# Designing a minibinder against an actinomycete SDR oxidoreductase

The target is an SDR family NAD(P)-dependent oxidoreductase from Actinomycetes, or possibly one domain of it.

Target sequence: MLVNNAGTAVTGAFAAVPLPRTLAMMHLNCEALVTLAHLFLSQPEPGDALLNVSSTLAFAPVPNLSVYSATKAFVTSFSESLWYEHKDRGVYVMGLCPGMTATESQPHTGEDVPAGLVQTPEQVVAAALTALRHRKRPTVISPRKNALFATAARNLPRRVVLSTLANDRKPSHEAHPH

Starting binder: MDRILISPARLDDDGDFYLAMVRPDPDDPDRLTATVYNKGGDPLRTRTFPADAPEVTVEDPDGRPFVLAVIRD

Predicted complex (target, then binder):
């Protein structure tokens, strides 16, 4: 199985982020991911599997993560289409949608995230391995409770979703009020 | 096939990217082949490794290593 983990995240108000950083993120998250998928699937063998790393944020527009969430929506839609195209050829394609993942490289993020929403890299790998054994779903959300977020994002008015996510993604809780 | 092969990508300074992919060697089932590609899908660097390697390393044209994890069930 190939894990297509071409991507990066850029955070901030769209107009405040340097344009080269935003375009570089699009190149990695979309173009590089498509290129790897094409190289892998050009001569597929029965039993092959491709996992494209998306995000839980693929399911909603997210203020201050506008391009990031859009690129992950791209990855999820792309993966679902490829799943359908390959399912009868013995090749499994899926989009993995992880939530927040704890890493040693970013132990001091400035946001308060509920502990239940942060998962280890090992937990993400475990979800991927489980999906590979079953080979059924075009999209796998990890942890499973984040499927509630995806359901809510699909069924609530877009204005409510946007208001909620704008407050959740503000990095300003450390700001001086005066 | 109980192997998970993680393929990364990396930006260069010009906003383009290199990407790496590891696959079983087509001529030797006991080996892995790691290849670095440009954005056009052209192969630039290739190395082979034992099939039991826990990770493999191949450099991009700028001399920076891609480290590709090989995870087994």
């Amino acid at each position: 199985m190939l894990v297509n983990n071409a991507g990066t995240a850029v955070t901030g108000a769209f107009a405040a982020v340097p344009l080269p950083r935003t375009l570089a993120m699009m190149h990695l998250n979309c173009e590089a991911l498509v290129t790897l998928a094409h190289l892998f699937l050009s001569q597929p063998e029965p039993g092959d599997a491709l996992l494209n790393v998306s995000s839980t944020l693929a399911f909603a527009p997210v203020p201050n993560l506008s391009v990031y969430s859009a690129t992950k929506a791209f990855v999820t839609s792309f993966s679902e289409s490829l799943w359908y195209e390959h399912k009868d050829r013995g090749v499994y394609v899926m989009g993995l949608c992880p939530g927040m993942t704890a890493t040693e490289s970013q132990p001091h993020t400035g946001e308060d995230v509920p502990a239940g929403l942060v998962q280890t890299p090992e937990q993400v790998v475990a979800a991927a391995l489980t999906a590979l054994r079953h080979r059924k779903r075009p999209t796998v959300i990890s942890p499973r409770k984040n499927a509630l977020f995806a359901t809510a994002a699909r069924n609530l008015p877009r204005r409510v979703v946007l208001s909620t996510l704008a407050n959740d993604r503000k990095p300003s809780h450390e700001a001086h009020p005066h | 096939m109980d192997r998970i092969l993680i393929s990364p990508a990396r930006l260069d300074d010009d906003g383009d990217f290199y990407l790496a992919m590891v696959r079983p060697d087509p001529d030797d089932p006991d080996r892995l082949t790691a290849t670095v590609y440009n954005k056009g899908g052209d192969p630039l660097r290739t190395r082979t490794f034992p099939a039991d390697a826990p990770e493999v390393t191949v450099e991009d044209p700028d001399g920076r290593p891609f480290v590709l994890a090989v995870i087994r069930d």

All structures here are computational predictions, and every outcome is calculated from the modelled interface rather than measured.

## Round 1: Phe17Leu and Lys39Arg

With Phe17Leu and Lys39Arg together, the design is predicted to bind better. On the binder's second strand, Phe17 lies against target His27, Glu31 and Ala32; the smaller leucine keeps Glu31 and Ala32. In a binder loop, Lys39 only grazes target Glu31 and Thr35, whereas arginine forms a salt bridge with Glu31.

Elsewhere, binder Ala9 loses its packing against target Ala6, and binder Arg23 its hydrogen bond to the backbone of target Phe40. The salt bridge plausibly outweighs these losses, but neither mutation can be credited alone. Both go into the current lead.

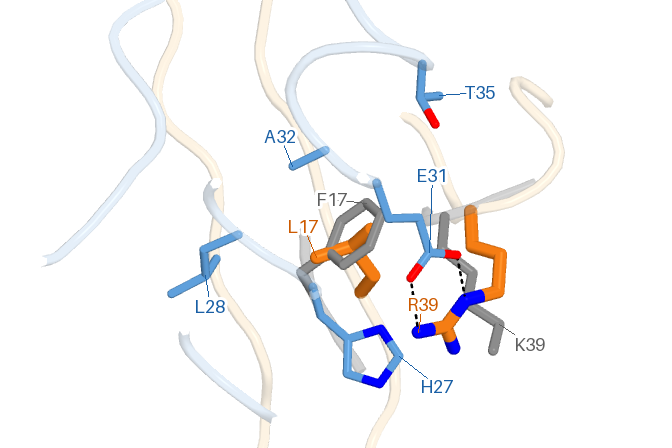
Phe17Leu and Lys39Arg near target His27, Glu31 and Ala32, with old side chains gray, new ones orange and target residues blue. Only one of the repeated predictions is pictured each time, with dashes for its possible hydrogen bonds; a bond that most other predictions lack is treated as absent in the text.

## Round 2: Ser7Ala

Ser7Ala is predicted to stabilize the complex. This position is on the binder's first strand, which pairs with a target strand. Alanine keeps serine's backbone hydrogen bond to target Val3 and its contact with Leu36, and also packs against Leu2. A methyl group probably suits the space between these leucines better than a hydroxyl, which is costly to bury. The current lead takes Ala7.

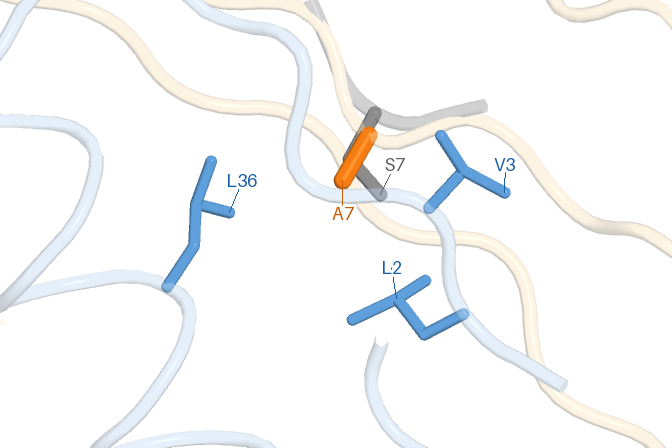
Ser7Ala beside target Leu2, Val3 and Leu36.

## Round 3: Leu5Phe

The Leu5Phe variant is expected to be a stronger binder. Either residue, on the first strand, makes backbone hydrogen bonds to target Met1 and Val3, so the contacts do not explain the gain. Phenylalanine favors β structure and might steady the pairing strand. It is carried forward.

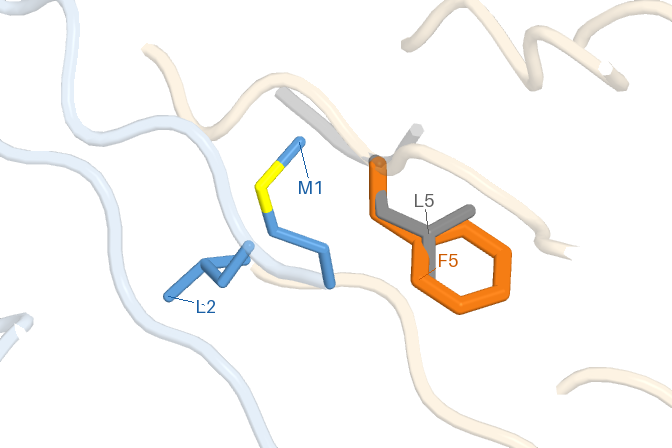
Leu5Phe next to target Met1 and Leu2.

## Round 4: Met1Glu

Met1Glu leaves predicted binding about the same. Neither side chain makes steady contact with the target from the binder's N-terminus, so the new charge has little to act on. The current lead keeps Met1.

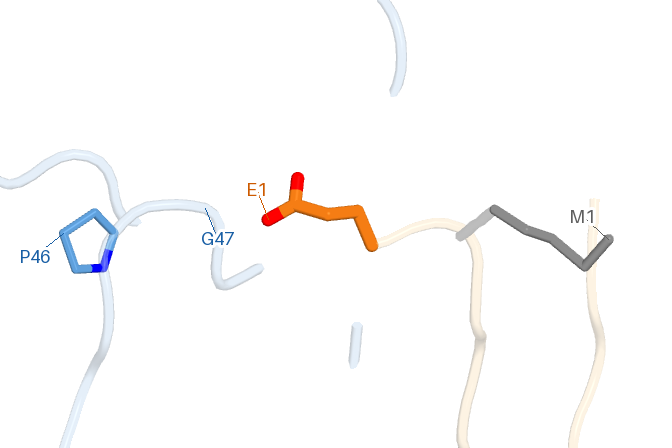
Met1Glu near target Pro46 and Gly47, with the old binder superimposed on the new pose.

## Round 5: Arg39Phe

Arg39Phe is predicted to destabilize the complex severely. The ring packs against target Glu31 and the residue's backbone hydrogen-bonds to Thr35, but the salt bridge is gone, as is binder Leu17's contact with Glu31. A nonpolar ring is probably a poor replacement for a positive charge beside this carboxylate. Arg39 stays.

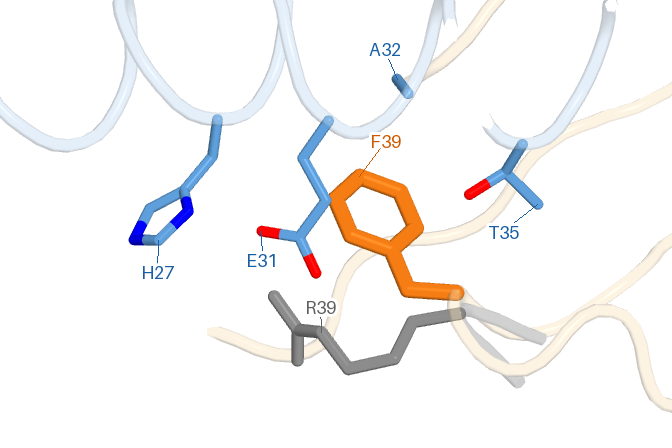
Arg39Phe alongside target His27, Glu31 and Thr35.

## Round 6: Leu19Val

With Leu19Val, the design is predicted to bind about as well as the current lead. From the second strand, leucine covers Ala32, Thr35 and Leu36 on a target helix. Valine no longer reaches Thr35 but holds the two hydrophobic partners, which apparently suffices. Leu19 is retained.

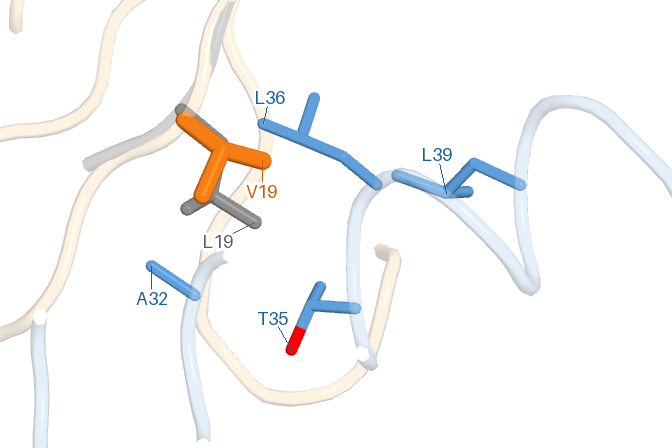
Leu19Val facing target Ala32, Thr35 and Leu36.

## Round 7: Met1Glu and Met21Phe

Combining Met1Glu with Met21Phe gives what is expected to be a weaker binder. Binder Glu1 again has no steady partner and was neutral alone, which points to position 21 on the second strand. Methionine there sits among target Leu2, Leu39 and Phe40. Phenylalanine keeps these and adds Leu36, but binder Leu19 comes away from target Ala32. The rigid ring may disturb neighboring packing where flexible methionine adapts. Neither mutation is kept.

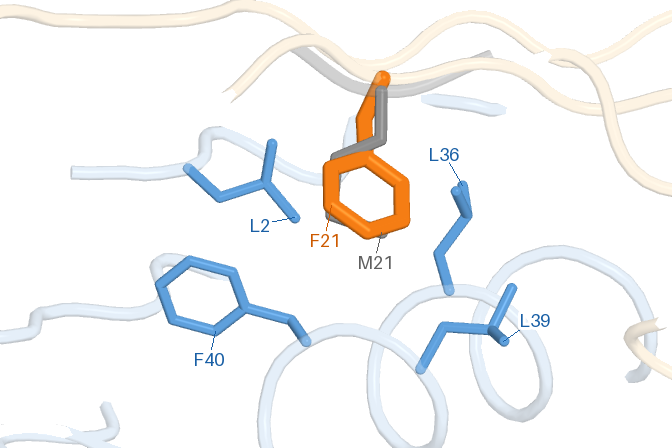
Met21Phe among target Leu2, Leu36, Leu39 and Phe40.

## Round 8: Ala9Pro and Leu19Val

The pair Ala9Pro and Leu19Val is predicted to bind far worse. Valine again gives up target Thr35, a loss tolerated in round 6, so proline is the likelier cause. It packs against target Leu28 and Ala32, which alanine only brushes, but binder Ala7 loses its backbone hydrogen bond to target Val3 and its packing with Leu2. Proline, with its constrained backbone and missing amide hydrogen, probably distorts the first strand. The current lead stands.

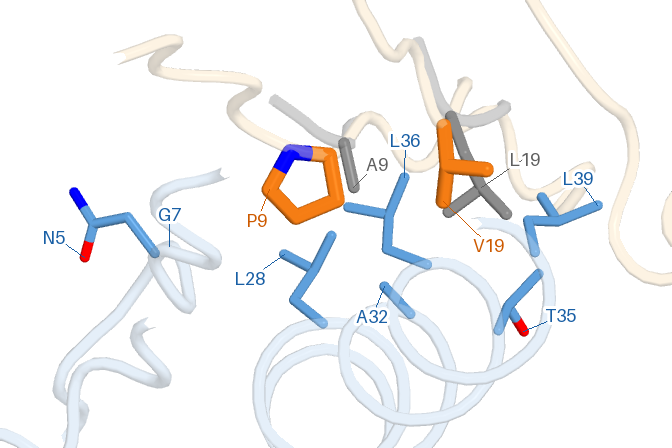
Ala9Pro and Leu19Val against target Leu28, Ala32, Thr35 and Leu36.

## Round 9: Arg64Asp

Arg64Asp has no appreciable effect on the complex's predicted stability. On the binder's sixth strand, neither residue has a steady target contact, which likely explains why even a charge reversal goes unnoticed. Arg64 remains.

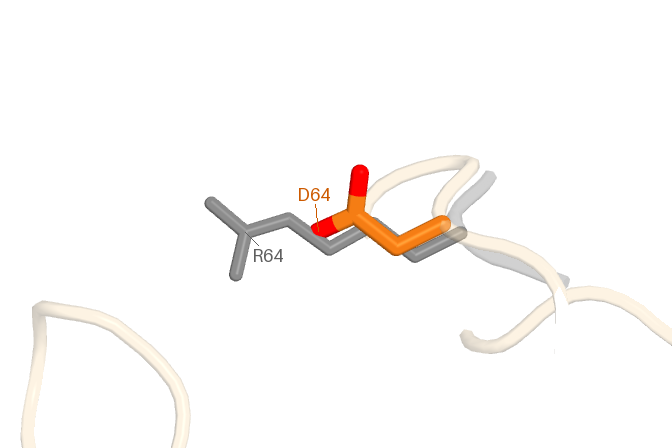
Arg64Asp, with no target residue close enough to draw.

## Round 10: Tyr37Ile

Tyr37Ile is predicted to destabilize the complex. Both side chains reach target Leu39 from the binder's third strand, and binder Leu11 even gains a contact with target His27, so the contacts offer no clear explanation. The broad tyrosine ring may simply cover Leu39 better. The current lead keeps tyrosine.

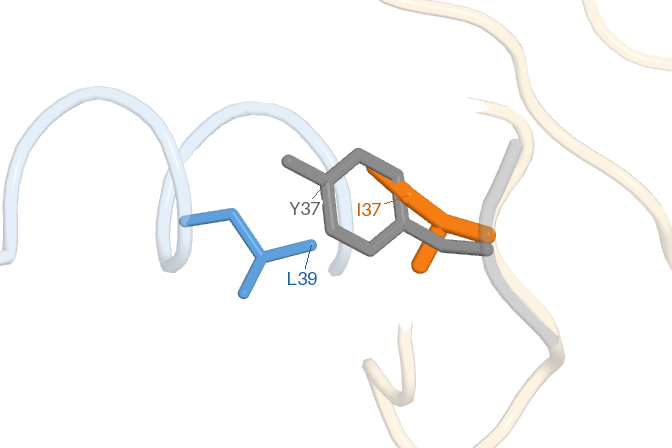
Tyr37Ile beside target Leu39.

## Round 11: Ala20Leu

Ala20Leu is expected to make a much weaker binder. Either residue barely reaches target Leu36, so direct contacts do not account for this. Since strand side chains alternate, binder position 20 probably points opposite to Leu19 and Met21, where added bulk could upset the binder's own packing. Ala20 stays.

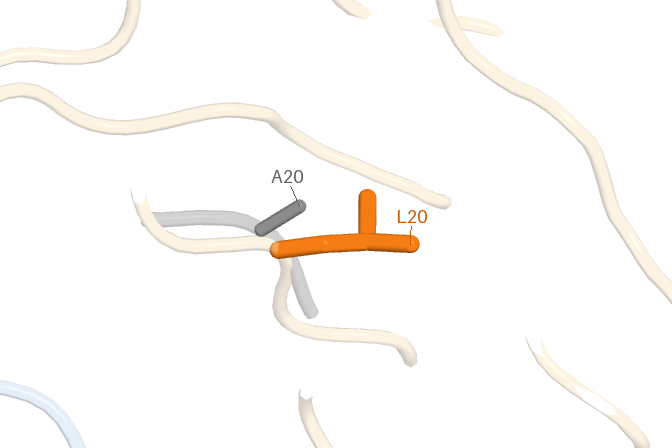
Ala20Leu, with no target residue near enough to appear.

## Round 12: Arg39Gln

The design carrying Arg39Gln is predicted to bind worse. Glutamine packs against target Glu31 and hydrogen-bonds to it, while its backbone bonds to Thr35, but a neutral amide cannot form the salt bridge. The penalty is smaller than with phenylalanine, suggesting that a polar partner recovers part of what arginine provides. Arginine is retained.

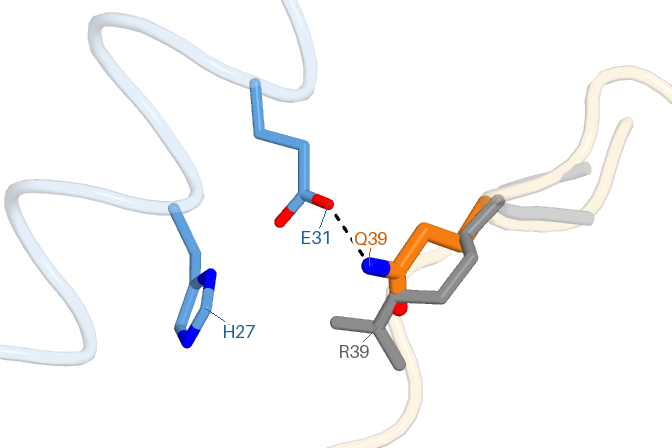
Arg39Gln near target His27 and Glu31.

## Round 13: Ile6Lys and Arg10Glu

Together, Ile6Lys and Arg10Glu are predicted to destabilize the complex greatly. Both lie on the first strand. Isoleucine packs against target Val3, whereas lysine only skims Val3 and Leu2; position 10 hardly touches target Leu28 before or after. Binder Ile4 also loses target Leu129, while binder Leu11 gains His27. Losing a hydrophobic, β-branched residue from the pairing strand is a plausible cause, though the two effects cannot be separated. Both mutations are dropped.

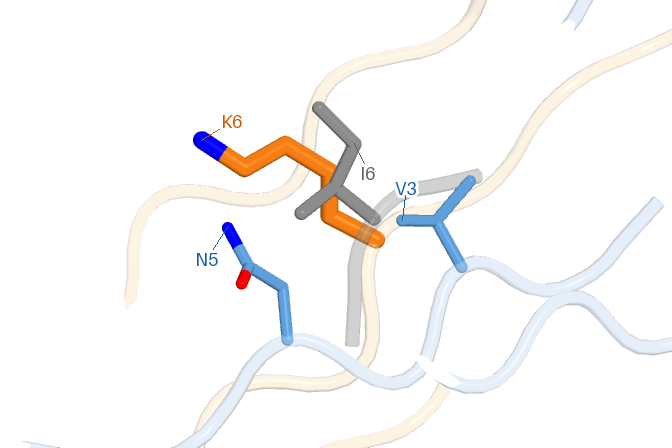
Ile6Lys beside target Val3 and Asn5.

## Round 14: Leu17Glu

With Leu17Glu, the design is expected to be a far weaker binder. Leucine's packing against target Glu31 and Ala32 gives way to a carboxylate close to Glu31. Repulsion and lost nonpolar contact probably both contribute, and a new hydrogen bond from binder Arg39 to target His27 does not make up for them. Leu17 stays.

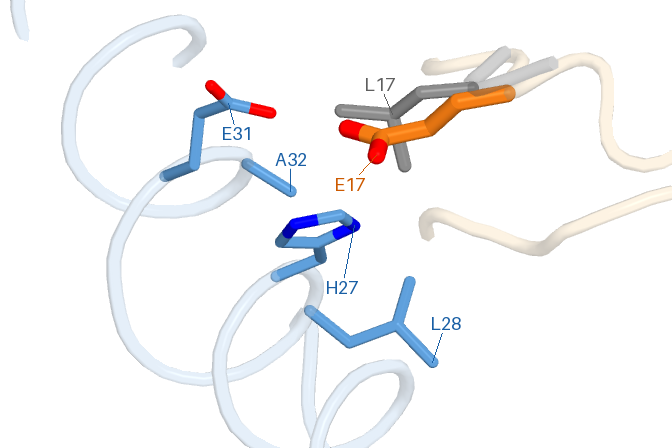
Leu17Glu near target His27, Leu28, Glu31 and Ala32.

## Round 15: Leu19Lys and Met21Ile

Leu19Lys with Met21Ile is predicted to bind much worse. Lysine keeps leucine's contacts with target Ala32, Thr35 and Leu36, but brings a charge to a largely nonpolar surface. Isoleucine holds target Leu39 and picks up Leu36, while losing methionine's reach to Leu2 and Phe40. Binder Arg39 gains a hydrogen bond to target His27. Either mutation could be responsible, and neither is adopted.

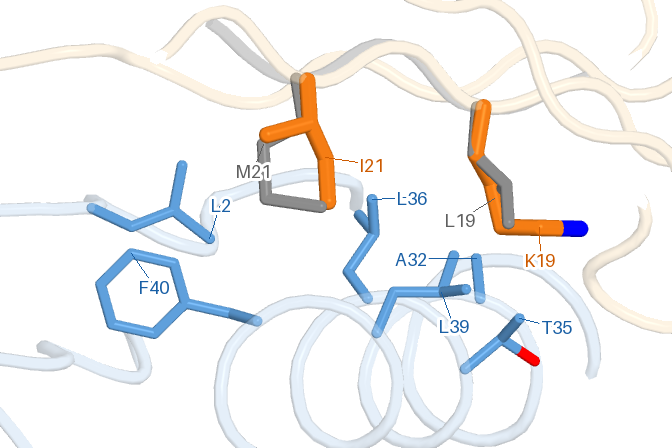
Leu19Lys and Met21Ile facing target Leu2, Ala32, Thr35, Leu36, Leu39 and Phe40.

## Round 16: Leu19Asp

A weaker binder is expected from Leu19Asp. Aspartate still touches target Ala32, Thr35 and Leu36, and binder Arg39 again bonds to target His27. Because valine is tolerated here, the problem is probably less the shorter side chain than the cost of stripping water from a charged group. The current lead keeps Leu19.

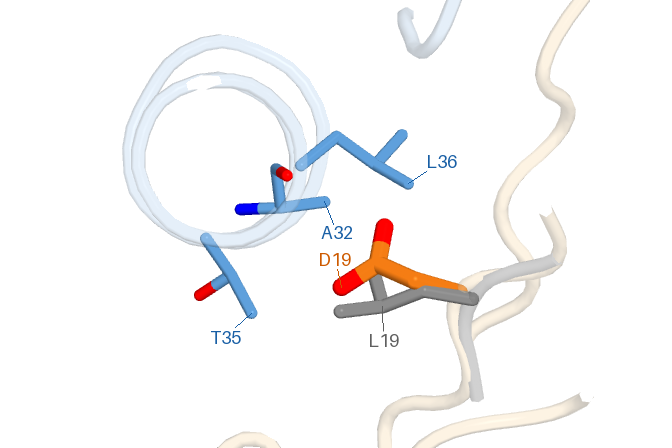
Leu19Asp against target Ala32, Thr35 and Leu36.

## Round 17: Asp73Ser

Asp73Ser leaves the complex's predicted stability essentially unchanged. At the binder's C-terminus, aspartate packs against target Leu129 and forms a salt bridge with Arg133; serine merely grazes Leu129. A bridge at a chain end may be too exposed and mobile to contribute much. Asp73 remains.

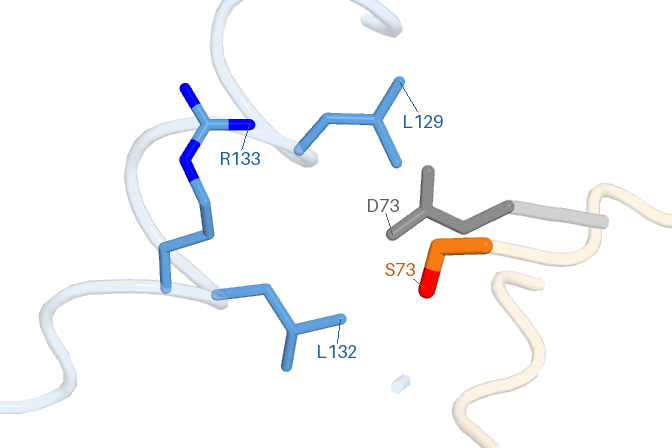
Asp73Ser near target Leu129, Leu132 and Arg133.

## The resulting design

The best design overall is the one from round 3, carrying Leu5Phe, Ser7Ala, Phe17Leu and Lys39Arg. It is predicted to bind far better than the starting design, and its interface is modelled with confidence.

Final binder: MDRIFIAPARLDDDGDLYLAMVRPDPDDPDRLTATVYNRGGDPLRTRTFPADAPEVTVEDPDGRPFVLAVIRD

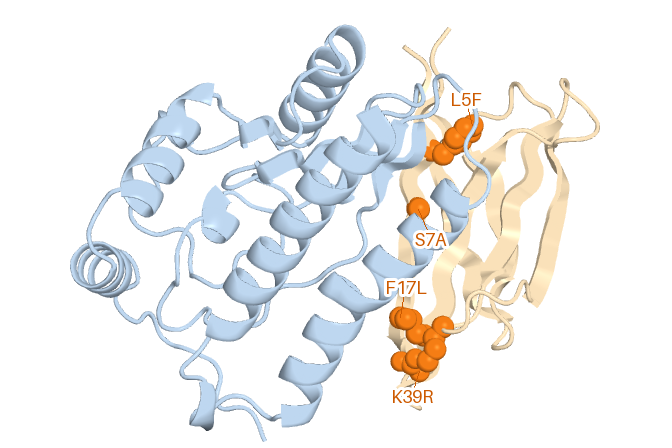
The whole final complex, with the target pale blue, the binder pale orange and side chains that differ from the start as orange spheres.

## What this target wants from a binder

The predictions favor an undistorted first strand, with binder Arg3, Phe5 and Ala7 pairing through their backbones with target Met1, Val3 and Asn5. Phenylalanine is preferred to leucine at position 5, and alanine to serine at 7. Binder Ile4, Ile6 and Leu11 add nonpolar packing. Proline at 9 and the combination of Lys6 and Glu10 are disfavored.

Against the target's helical surface, the models favor a hydrophobic binder face: leucine at 17, leucine or valine at 19, flexible methionine at 21 and tyrosine at 37, with position 20 kept small. They disfavor acidic residues at 17 and 19 and, less certainly, lysine at 19 and phenylalanine or isoleucine at 21.

The charge pairing that appears to matter is binder Arg39 with target Glu31, which neither glutamine nor phenylalanine replaces. The mutations tried at binder positions 1, 64 and 73 make little predicted difference, even when one removes a salt bridge.